The target was a putative AraC family transcriptional regulator from Gammaproteobacteria. Its binding site comprised helices and adjoining loops near the C-terminus.

Target sequence: MKATMQKVPQRVGWSWRYKMFEEVTKPEYWHAHQEFELVLHRNFQGKSRVGHFEGQIEHNELLLIGPGIAHSFESINSSEQNPCETHVIWFREEWIAKLMYSCVELRQLGPVIKNASKGVRFSADTAEKVFQHLDNFNSLTPIGQLAVLIQILGDLCADQSHTTLLSYLSEGEREKTNSNFSRIDQVCKYIDNHYSSDITLKSLADYMYVSENTIHRWFIQHFNESYTSYLMKLRLNHASQLLTTTSQPISLIAENVGYTNRSNFNRLFKKYKGMSPSQYRQRFR

Starting 66-residue minibinder: MTKKERLKALKARNEFFWKVSKRVRRAYKRVDSGGGDPELAAALIEIANFLDSIMDALDELEDELE

In silico complex, binder last:
Amino acid sequence: MKATMQKVPQRVGWSWRYKMFEEVTKPEYWHAHQEFELVLHRNFQGKSRVGHFEGQIEHNELLLIGPGIAHSFESINSSEQNPCETHVIWFREEWIAKLMYSCVELRQLGPVIKNASKGVRFSADTAEKVFQHLDNFNSLTPIGQLAVLIQILGDLCADQSHTTLLSYLSEGEREKTNSNFSRIDQVCKYIDNHYSSDITLKSLADYMYVSENTIHRWFIQHFNESYTSYLMKLRLNHASQLLTTTSQPISLIAENVGYTNRSNFNRLFKKYKGMSPSQYRQRFR
Amino acid sequence: MTKKERLKALKARNEFFWKVSKRVRRAYKRVDSGGGDPELAAALIEIANFLDSIMDALDELEDELE
């Protein structure tokens, strides 16, 4: 079965993302992406597939899956009173590598990160610690969220009873999956480098030597959203990072991320982030 | 003046200050990129922040009318 290649958009200036899903049932979705995936399943009984591994999973299953490894999780139970609860953290290989290089304290993660190419299952005790750290995660500042992520990585490192899912290195499967990433990854890198200018479907199509309809299908297929929505979120995520990490005037930030109309920028930012740019800076800087 | 007319006038003033801010930001970029006078660069940033505060106040008035 061919895995659907998924591109997980990162927030601007952030090489990681957290999301929680509540689902009465979880249908099988066989996919891969270039990010590490730390996934915690709660209220879940079902099947997991990670590369060639197939197994049963239950409540408090905590897995770390390396880049490019195809995986899926399918529930066999359903309950509206107690739906499947899935907590997911994605982070990029480049980001974790830079952290470990720069911070000697984090180099203890080496074996866990290396073993993620085989899929790592953590103990139920570690899963419970991770769950407790995620309480109120979305109400924290961006710095607070990063601090929680670092604490979670420490809990993973401290787990001396973790096991791997695959008996051999999945490097061959990783390379097959990575070749399927190249076209959408090229488009996303082009957008990352040019988001502040006027990028049209036509300009993307010309850059990739494909039709506009092909670009449109790629965004729907990989991101379940239009190109316009993707670009808007990318620009606003860039703006949020600049708001929290610099003292630059908000009008300069708006211009630098590609907005020529302040009222439009403020309206879209408030809609997307739930508050004005100045309120966002005040709350999260 | 009607509520609709007041809102239109507030939006027009907001756009005016945005255009003024653009000229200030262009001047800042020229000074900053050329390794120019740091006191002038700081003054241009203060002016841009002041214009932002004015536009924020206009945004609040617009929100009250909508």

Binder helix 1 presented Trp18, Arg25 and Lys29 to the target stretch from Ser251 to Arg262. On helix 2, Ile45, Ala48 and Asn49 surrounded target Pro249, Asp52 hydrogen-bonded to target Ile250 and Ser251, and Asp56 and Asp59 paired with target Arg262.

All structures and binding outcomes were predicted from modeled interfaces, not measured. Each variant was made from, and compared with, the best design so far, termed the template.

## Variant 1

K29R with E64A left computed binding about the same. Arg29 kept the lysine's salt bridge to target Glu255 and hydrogen bond to Asn256, suggesting that either cation sufficed. Position 64 had no stable target contact before or after. Neither mutation was retained.

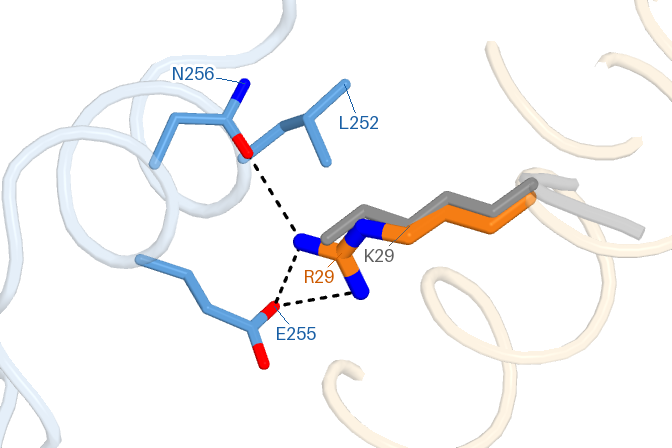
K29R near target Glu255 and Asn256, with the old side chain gray, the new one orange and target residues blue. These views use one predicted model apiece and draw its polar contacts as dashes; the text goes by what most predictions agree on, which may be fewer bonds.

## Variant 2

N14E, K29N and D56K were predicted to diminish binding sharply and were discarded. The binder could not be placed reliably. The mutations removed charged partners of target Glu255 and Arg262, and Lys56 may have repelled that arginine.

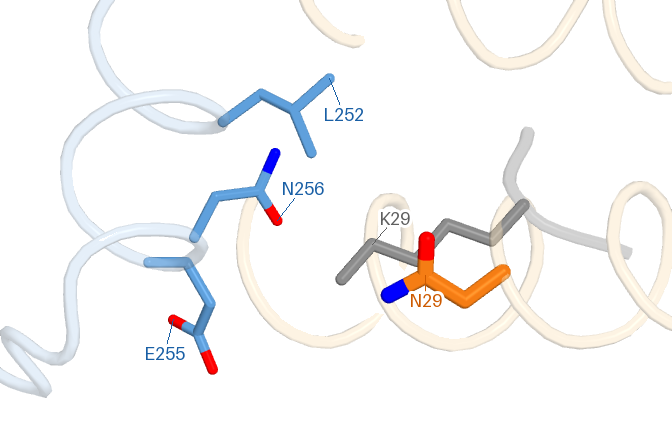
K29N beside target Leu252, Glu255 and Asn256.

## Variant 3

For E15D with K29R, the predicted effect was neutral, and the template stood. The shorter Asp15 lost a marginal contact with target Asn261, while Arg29 again preserved the links to target Glu255 and Asn256.

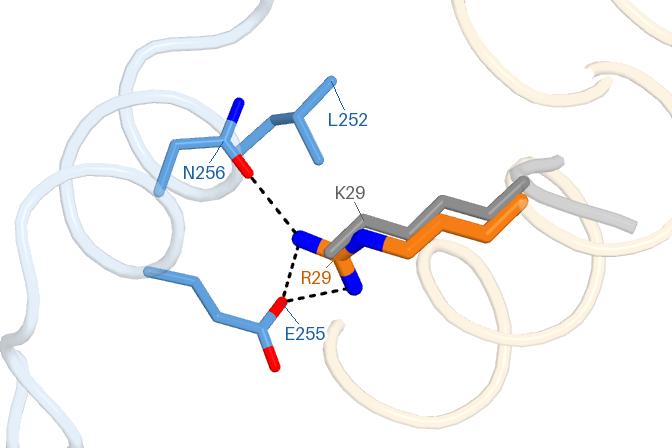
K29R with target Leu252, Glu255 and Asn256.

## Variant 4

The R25Y, N49K variant was expected to be a weaker binder and was dropped. Its placement was uncertain, but tyrosine could not reproduce the Arg25 salt bridge to target Glu255. The charge added beside target Pro249 may also have contributed.

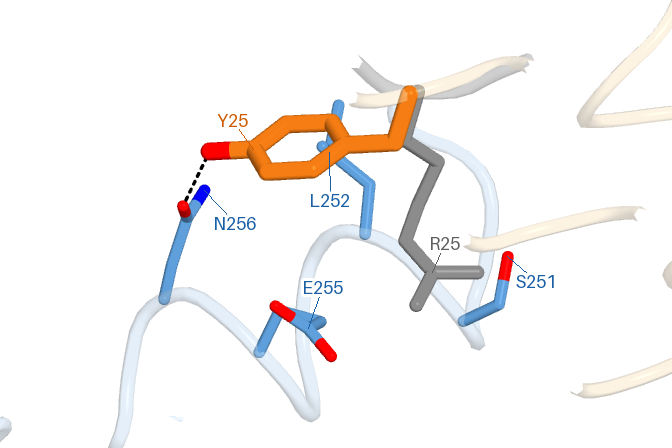
R25Y among target Ser251, Leu252 and Glu255.

## Variant 5

Computed binding went down with A48N and M55L, so neither was kept. Ala48 had rested against target Pro249 and Met55 against target Arg262. A polar amide or a branched leucine may have fitted these spots less well, though no dependable model showed this.

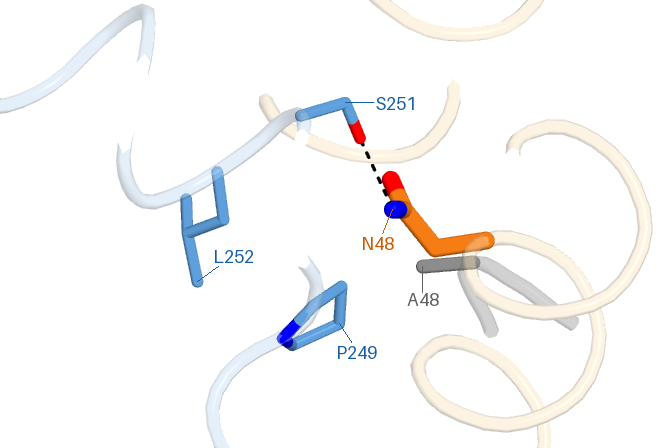
A48N near target Pro249, Ser251 and Leu252.

## Variant 6

E15F, D59L and D63Y were predicted to boost binding greatly, and this variant became the template. Leu59 traded a salt bridge to target Arg262 and a hydrogen bond to Asn266 for packing against both residues and Ser263, suggesting that this polar patch accepted nonpolar cover. Phe15 settled against target Asn261, while Tyr63 only grazed target Asn266, Arg267 and Lys270.

Elsewhere, binder Trp18 gained contact with target Ala254, Glu255 and Asn261, whereas binder Ser21 lost its hydrogen bond and Lys29 its salt bridge. No single mutation could be credited.

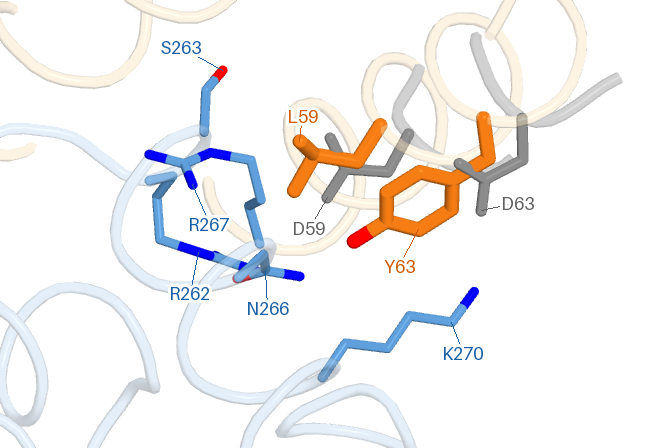
D59L and D63Y facing target Arg262, Ser263, Asn266 and Lys270.

## Variant 7

N14I, I47T and N49D had a strongly negative predicted effect and were rejected. No reliable arrangement emerged. Asp49 put a charge beside nonpolar target Pro249, and replacing Ile47, which lacked a stable target contact, may have disturbed the binder's own fold.

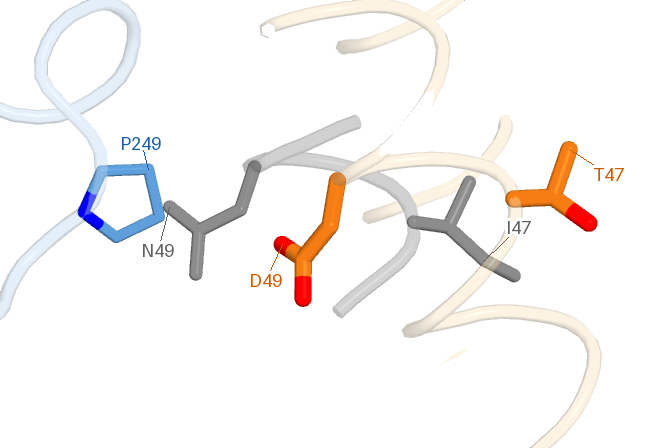
N49D and I47T with target Pro249.

## Variant 8

With R26Y, D52N and L59A, computed binding fell steeply, leaving the template unchanged. The complex was poorly defined. Asp52 had hydrogen-bonded to the backbone of target Ile250 and Ser251 while pairing with Arg262, a dual role that neutral asparagine could not fill. Ala59 also offered less packing surface than leucine.

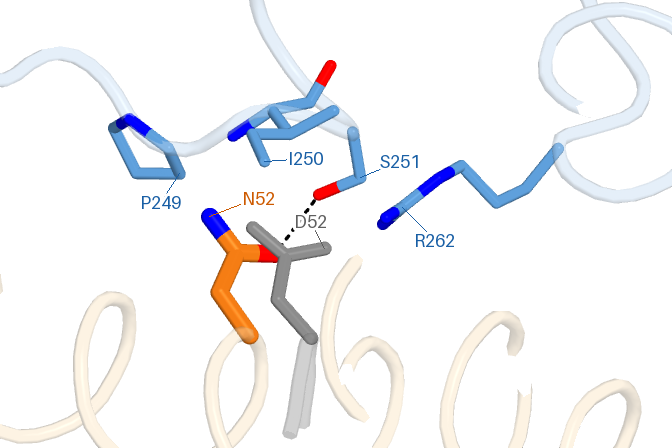
D52N near target Ile250, Ser251 and Arg262.

## Variant 9

D52I with L59E was expected to give a much weaker binder and was set aside. Although the binding mode was unresolved, isoleucine could form none of the Asp52 side-chain hydrogen bonds. Glu59 also put a charge where leucine had covered target Arg262, Ser263 and Asn266.

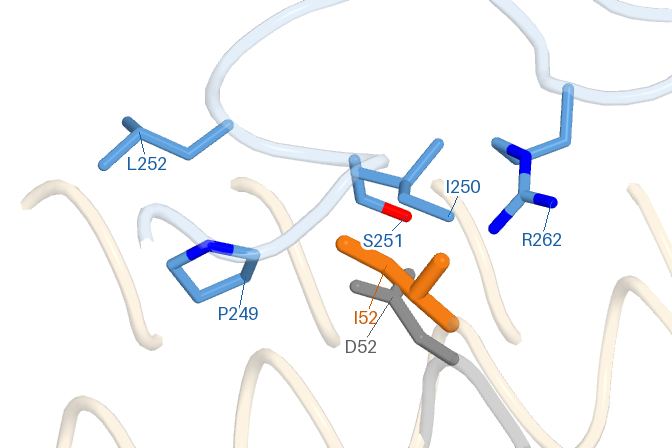
D52I, overlaid on the template's pose, near target Ile250, Ser251 and Arg262.

## Variant 10

The predicted effect of A48S and D52L was strongly negative, and neither was adopted. No trustworthy placement resulted. Leu52 probably left the target backbone without its hydrogen-bond partner, while Ser48 added polarity beside target Pro249.

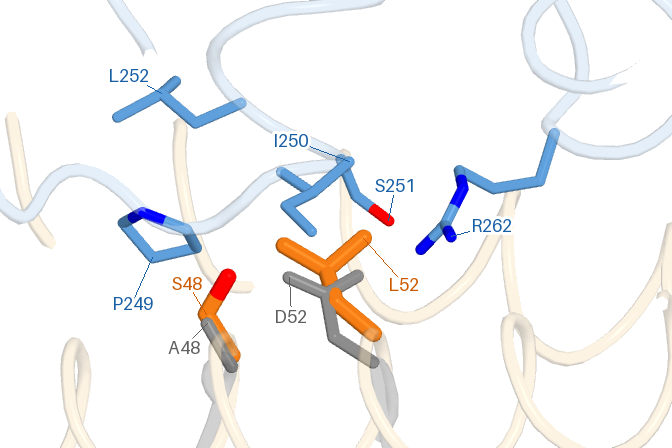
D52L and A48S, overlaid on the template's pose, with target Pro249, Ile250 and Ser251.

## Variant 11

N14V and L59D were predicted to diminish binding greatly and were not kept. Val14 made no stable target contact. Asp59 regained its salt bridge to target Arg262, and polar links from binder Ser21, Arg25 and Lys29 returned. However, the packing of Leu59 and Phe15 disappeared, along with part of that of Trp18. This suggested that the packing mattered more than the restored polar bonds.

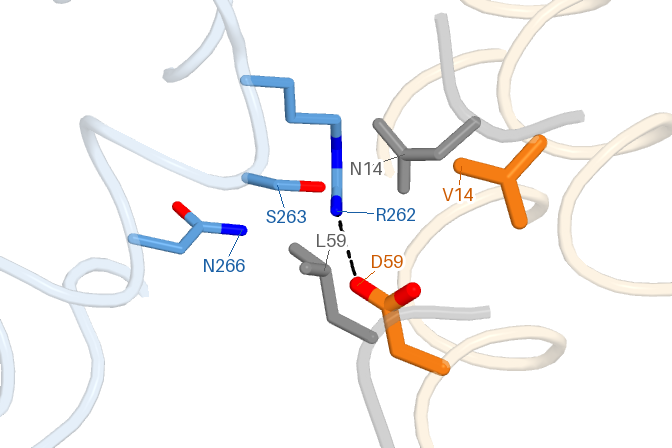
L59D and N14V beside target Arg262, Ser263 and Asn266.

## Variant 12

F15S, S21Y and D52E sent computed binding far down and were discarded. The geometry was uncertain. Glu52 kept its charge but may have been too long for the target backbone site. Crowding by Tyr21 near target Ser251, or loss of the Phe15 ring, could also have contributed.

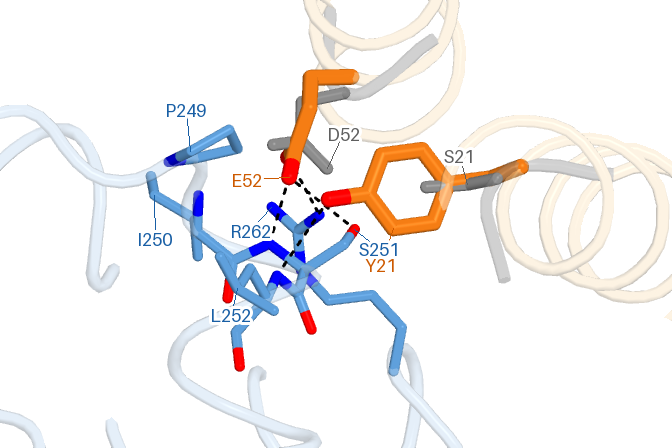
D52E and S21Y around target Ile250, Ser251 and Arg262.

## Variant 13

The F15L, K29L variant was expected to bind about as well as the template, which was retained. Leu15 merely brushed target Thr260 and Asn261, and Leu29, like the template's lysine, made only glancing contact. Neither the ring nor the charge appeared essential.

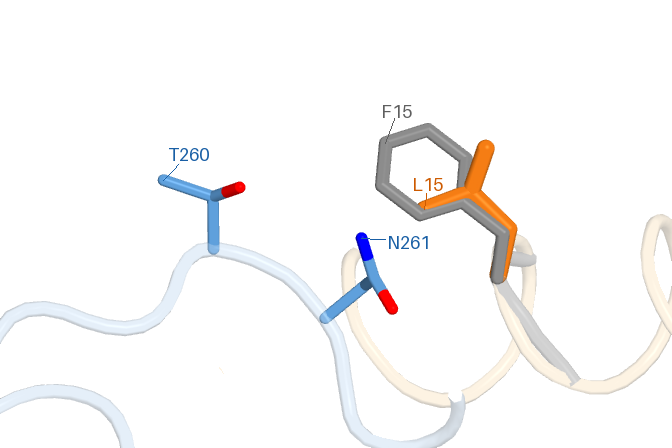
F15L next to target Thr260 and Asn261.

## Variant 14

N14S, W18E and D56L were predicted to diminish binding severely and were rejected. The binder's position was unclear. Trp18 had spanned target residues from Ser251 to Arg262 and hydrogen-bonded to the Thr260 backbone, which glutamate was unlikely to reproduce. Leu56 also forfeited a salt bridge to target Arg262.

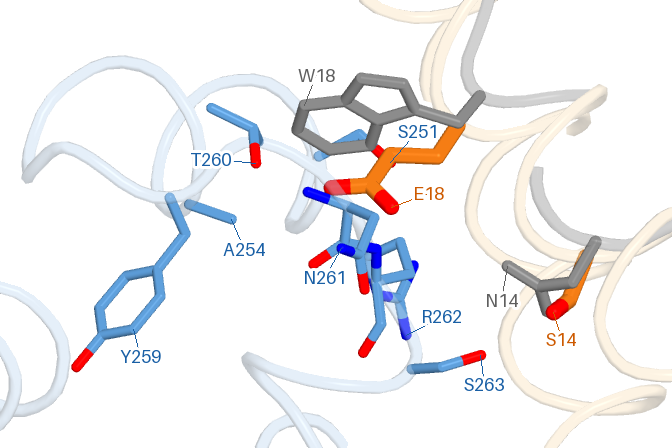
W18E and N14S, overlaid on the template's pose, near target Ser251, Thr260 and Arg262.

## Variant 15

For K11E, I45Y and E62L, the predicted effect was strongly negative, so the template stood. The interface could not be modeled reliably. Tyr45 may have been too bulky beside target Pro249, and Leu62 could not keep the hydrogen bond to target Ser263, a residue that binder Lys11 had only skimmed.

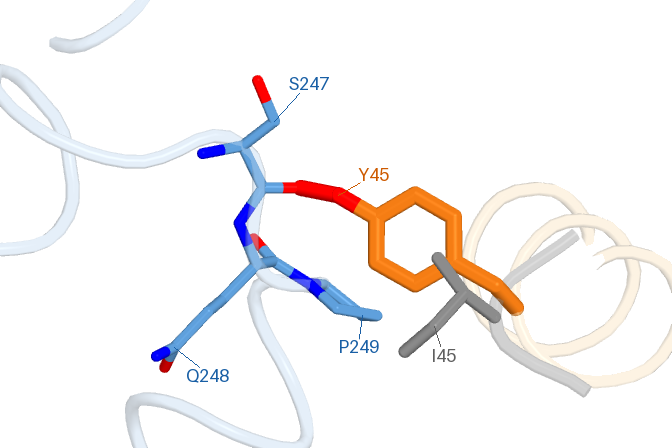
I45Y with target Ser247, Gln248 and Pro249.

## Variant 16

Computed binding dropped sharply with W18Q, R25M and M55E, and none was carried forward. No well-defined complex emerged. Likely causes included losing the broad Trp18 ring, the Arg25 salt bridge to target Glu255 and the nonpolar Met55 contact with target Arg262.

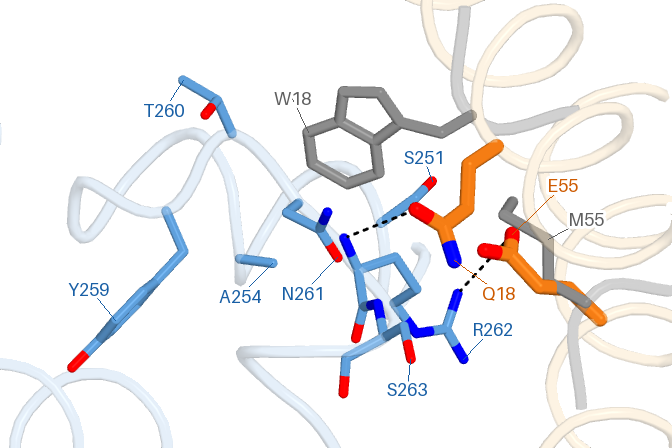
W18Q and M55E near target Ser251, Thr260 and Arg262.

## Variant 17

The N14V, A48L variant was expected to be a stronger binder and became the template. Val14 lay against target Arg262, which asparagine had only grazed, and Leu48 offered target Pro249 a larger nonpolar side chain. Binder Arg25 gained packing and Lys29 a salt bridge with target Glu255. Meanwhile, Phe15 and Trp18 lost packing against target Asn261, as did Asn49 against target Pro249. Val14 had made no stable contact in variant 11, so its role seemed to depend on context, and neither mutation could be credited alone.

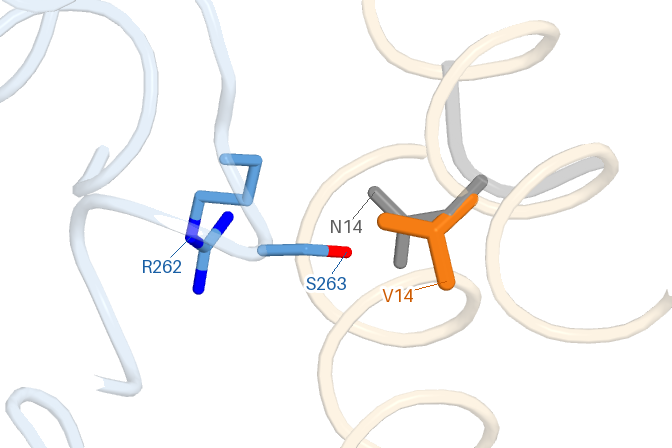
N14V beside target Arg262 and Ser263.

## Final design

Variant 17 was the best overall. It carried N14V, E15F, A48L, D59L and D63Y and was expected to be a much stronger binder than the starting design.

Final sequence: MTKKERLKALKARVFFFWKVSKRVRRAYKRVDSGGGDPELAAALIEILNFLDSIMDALLELEYELE

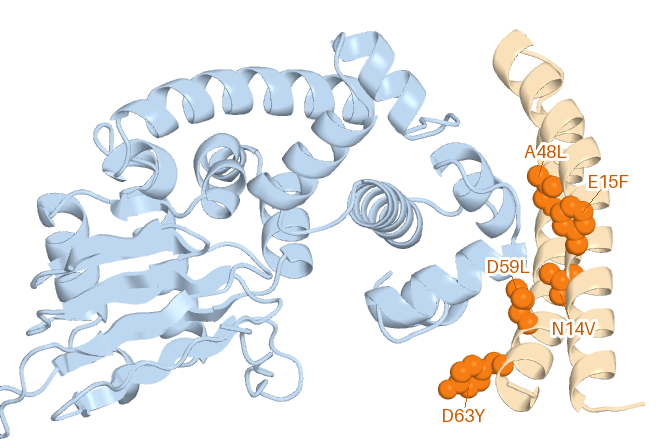
The final complex, with the target pale blue, the binder pale orange and side chains that differ from the start as orange spheres.

## Preferences of the target

Because mutations came in groups, preferences at single positions remained inferences. The predictions favored a binder built around a broad aromatic Trp18 at the target's Thr260 loop and a short, acidic Asp52 at its Ile250–Ser251 backbone. Basic Arg25 and acidic Asp56 complemented target Glu255 and Arg262, and Glu62 hydrogen-bonded to target Ser263.

Around these anchors, the predictions favored nonpolar side chains: Ile45 and Leu48 on target Pro249, and Val14, Met55 and Leu59 around target Arg262. Binder positions 15, 29 and 64 tolerated some change. The predictions disfavored variants that replaced Trp18, Arg25, Asp52 or Asp56, exchanged Leu59 for a small or acidic residue, or added polarity, charge or aromatic bulk beside target Pro249.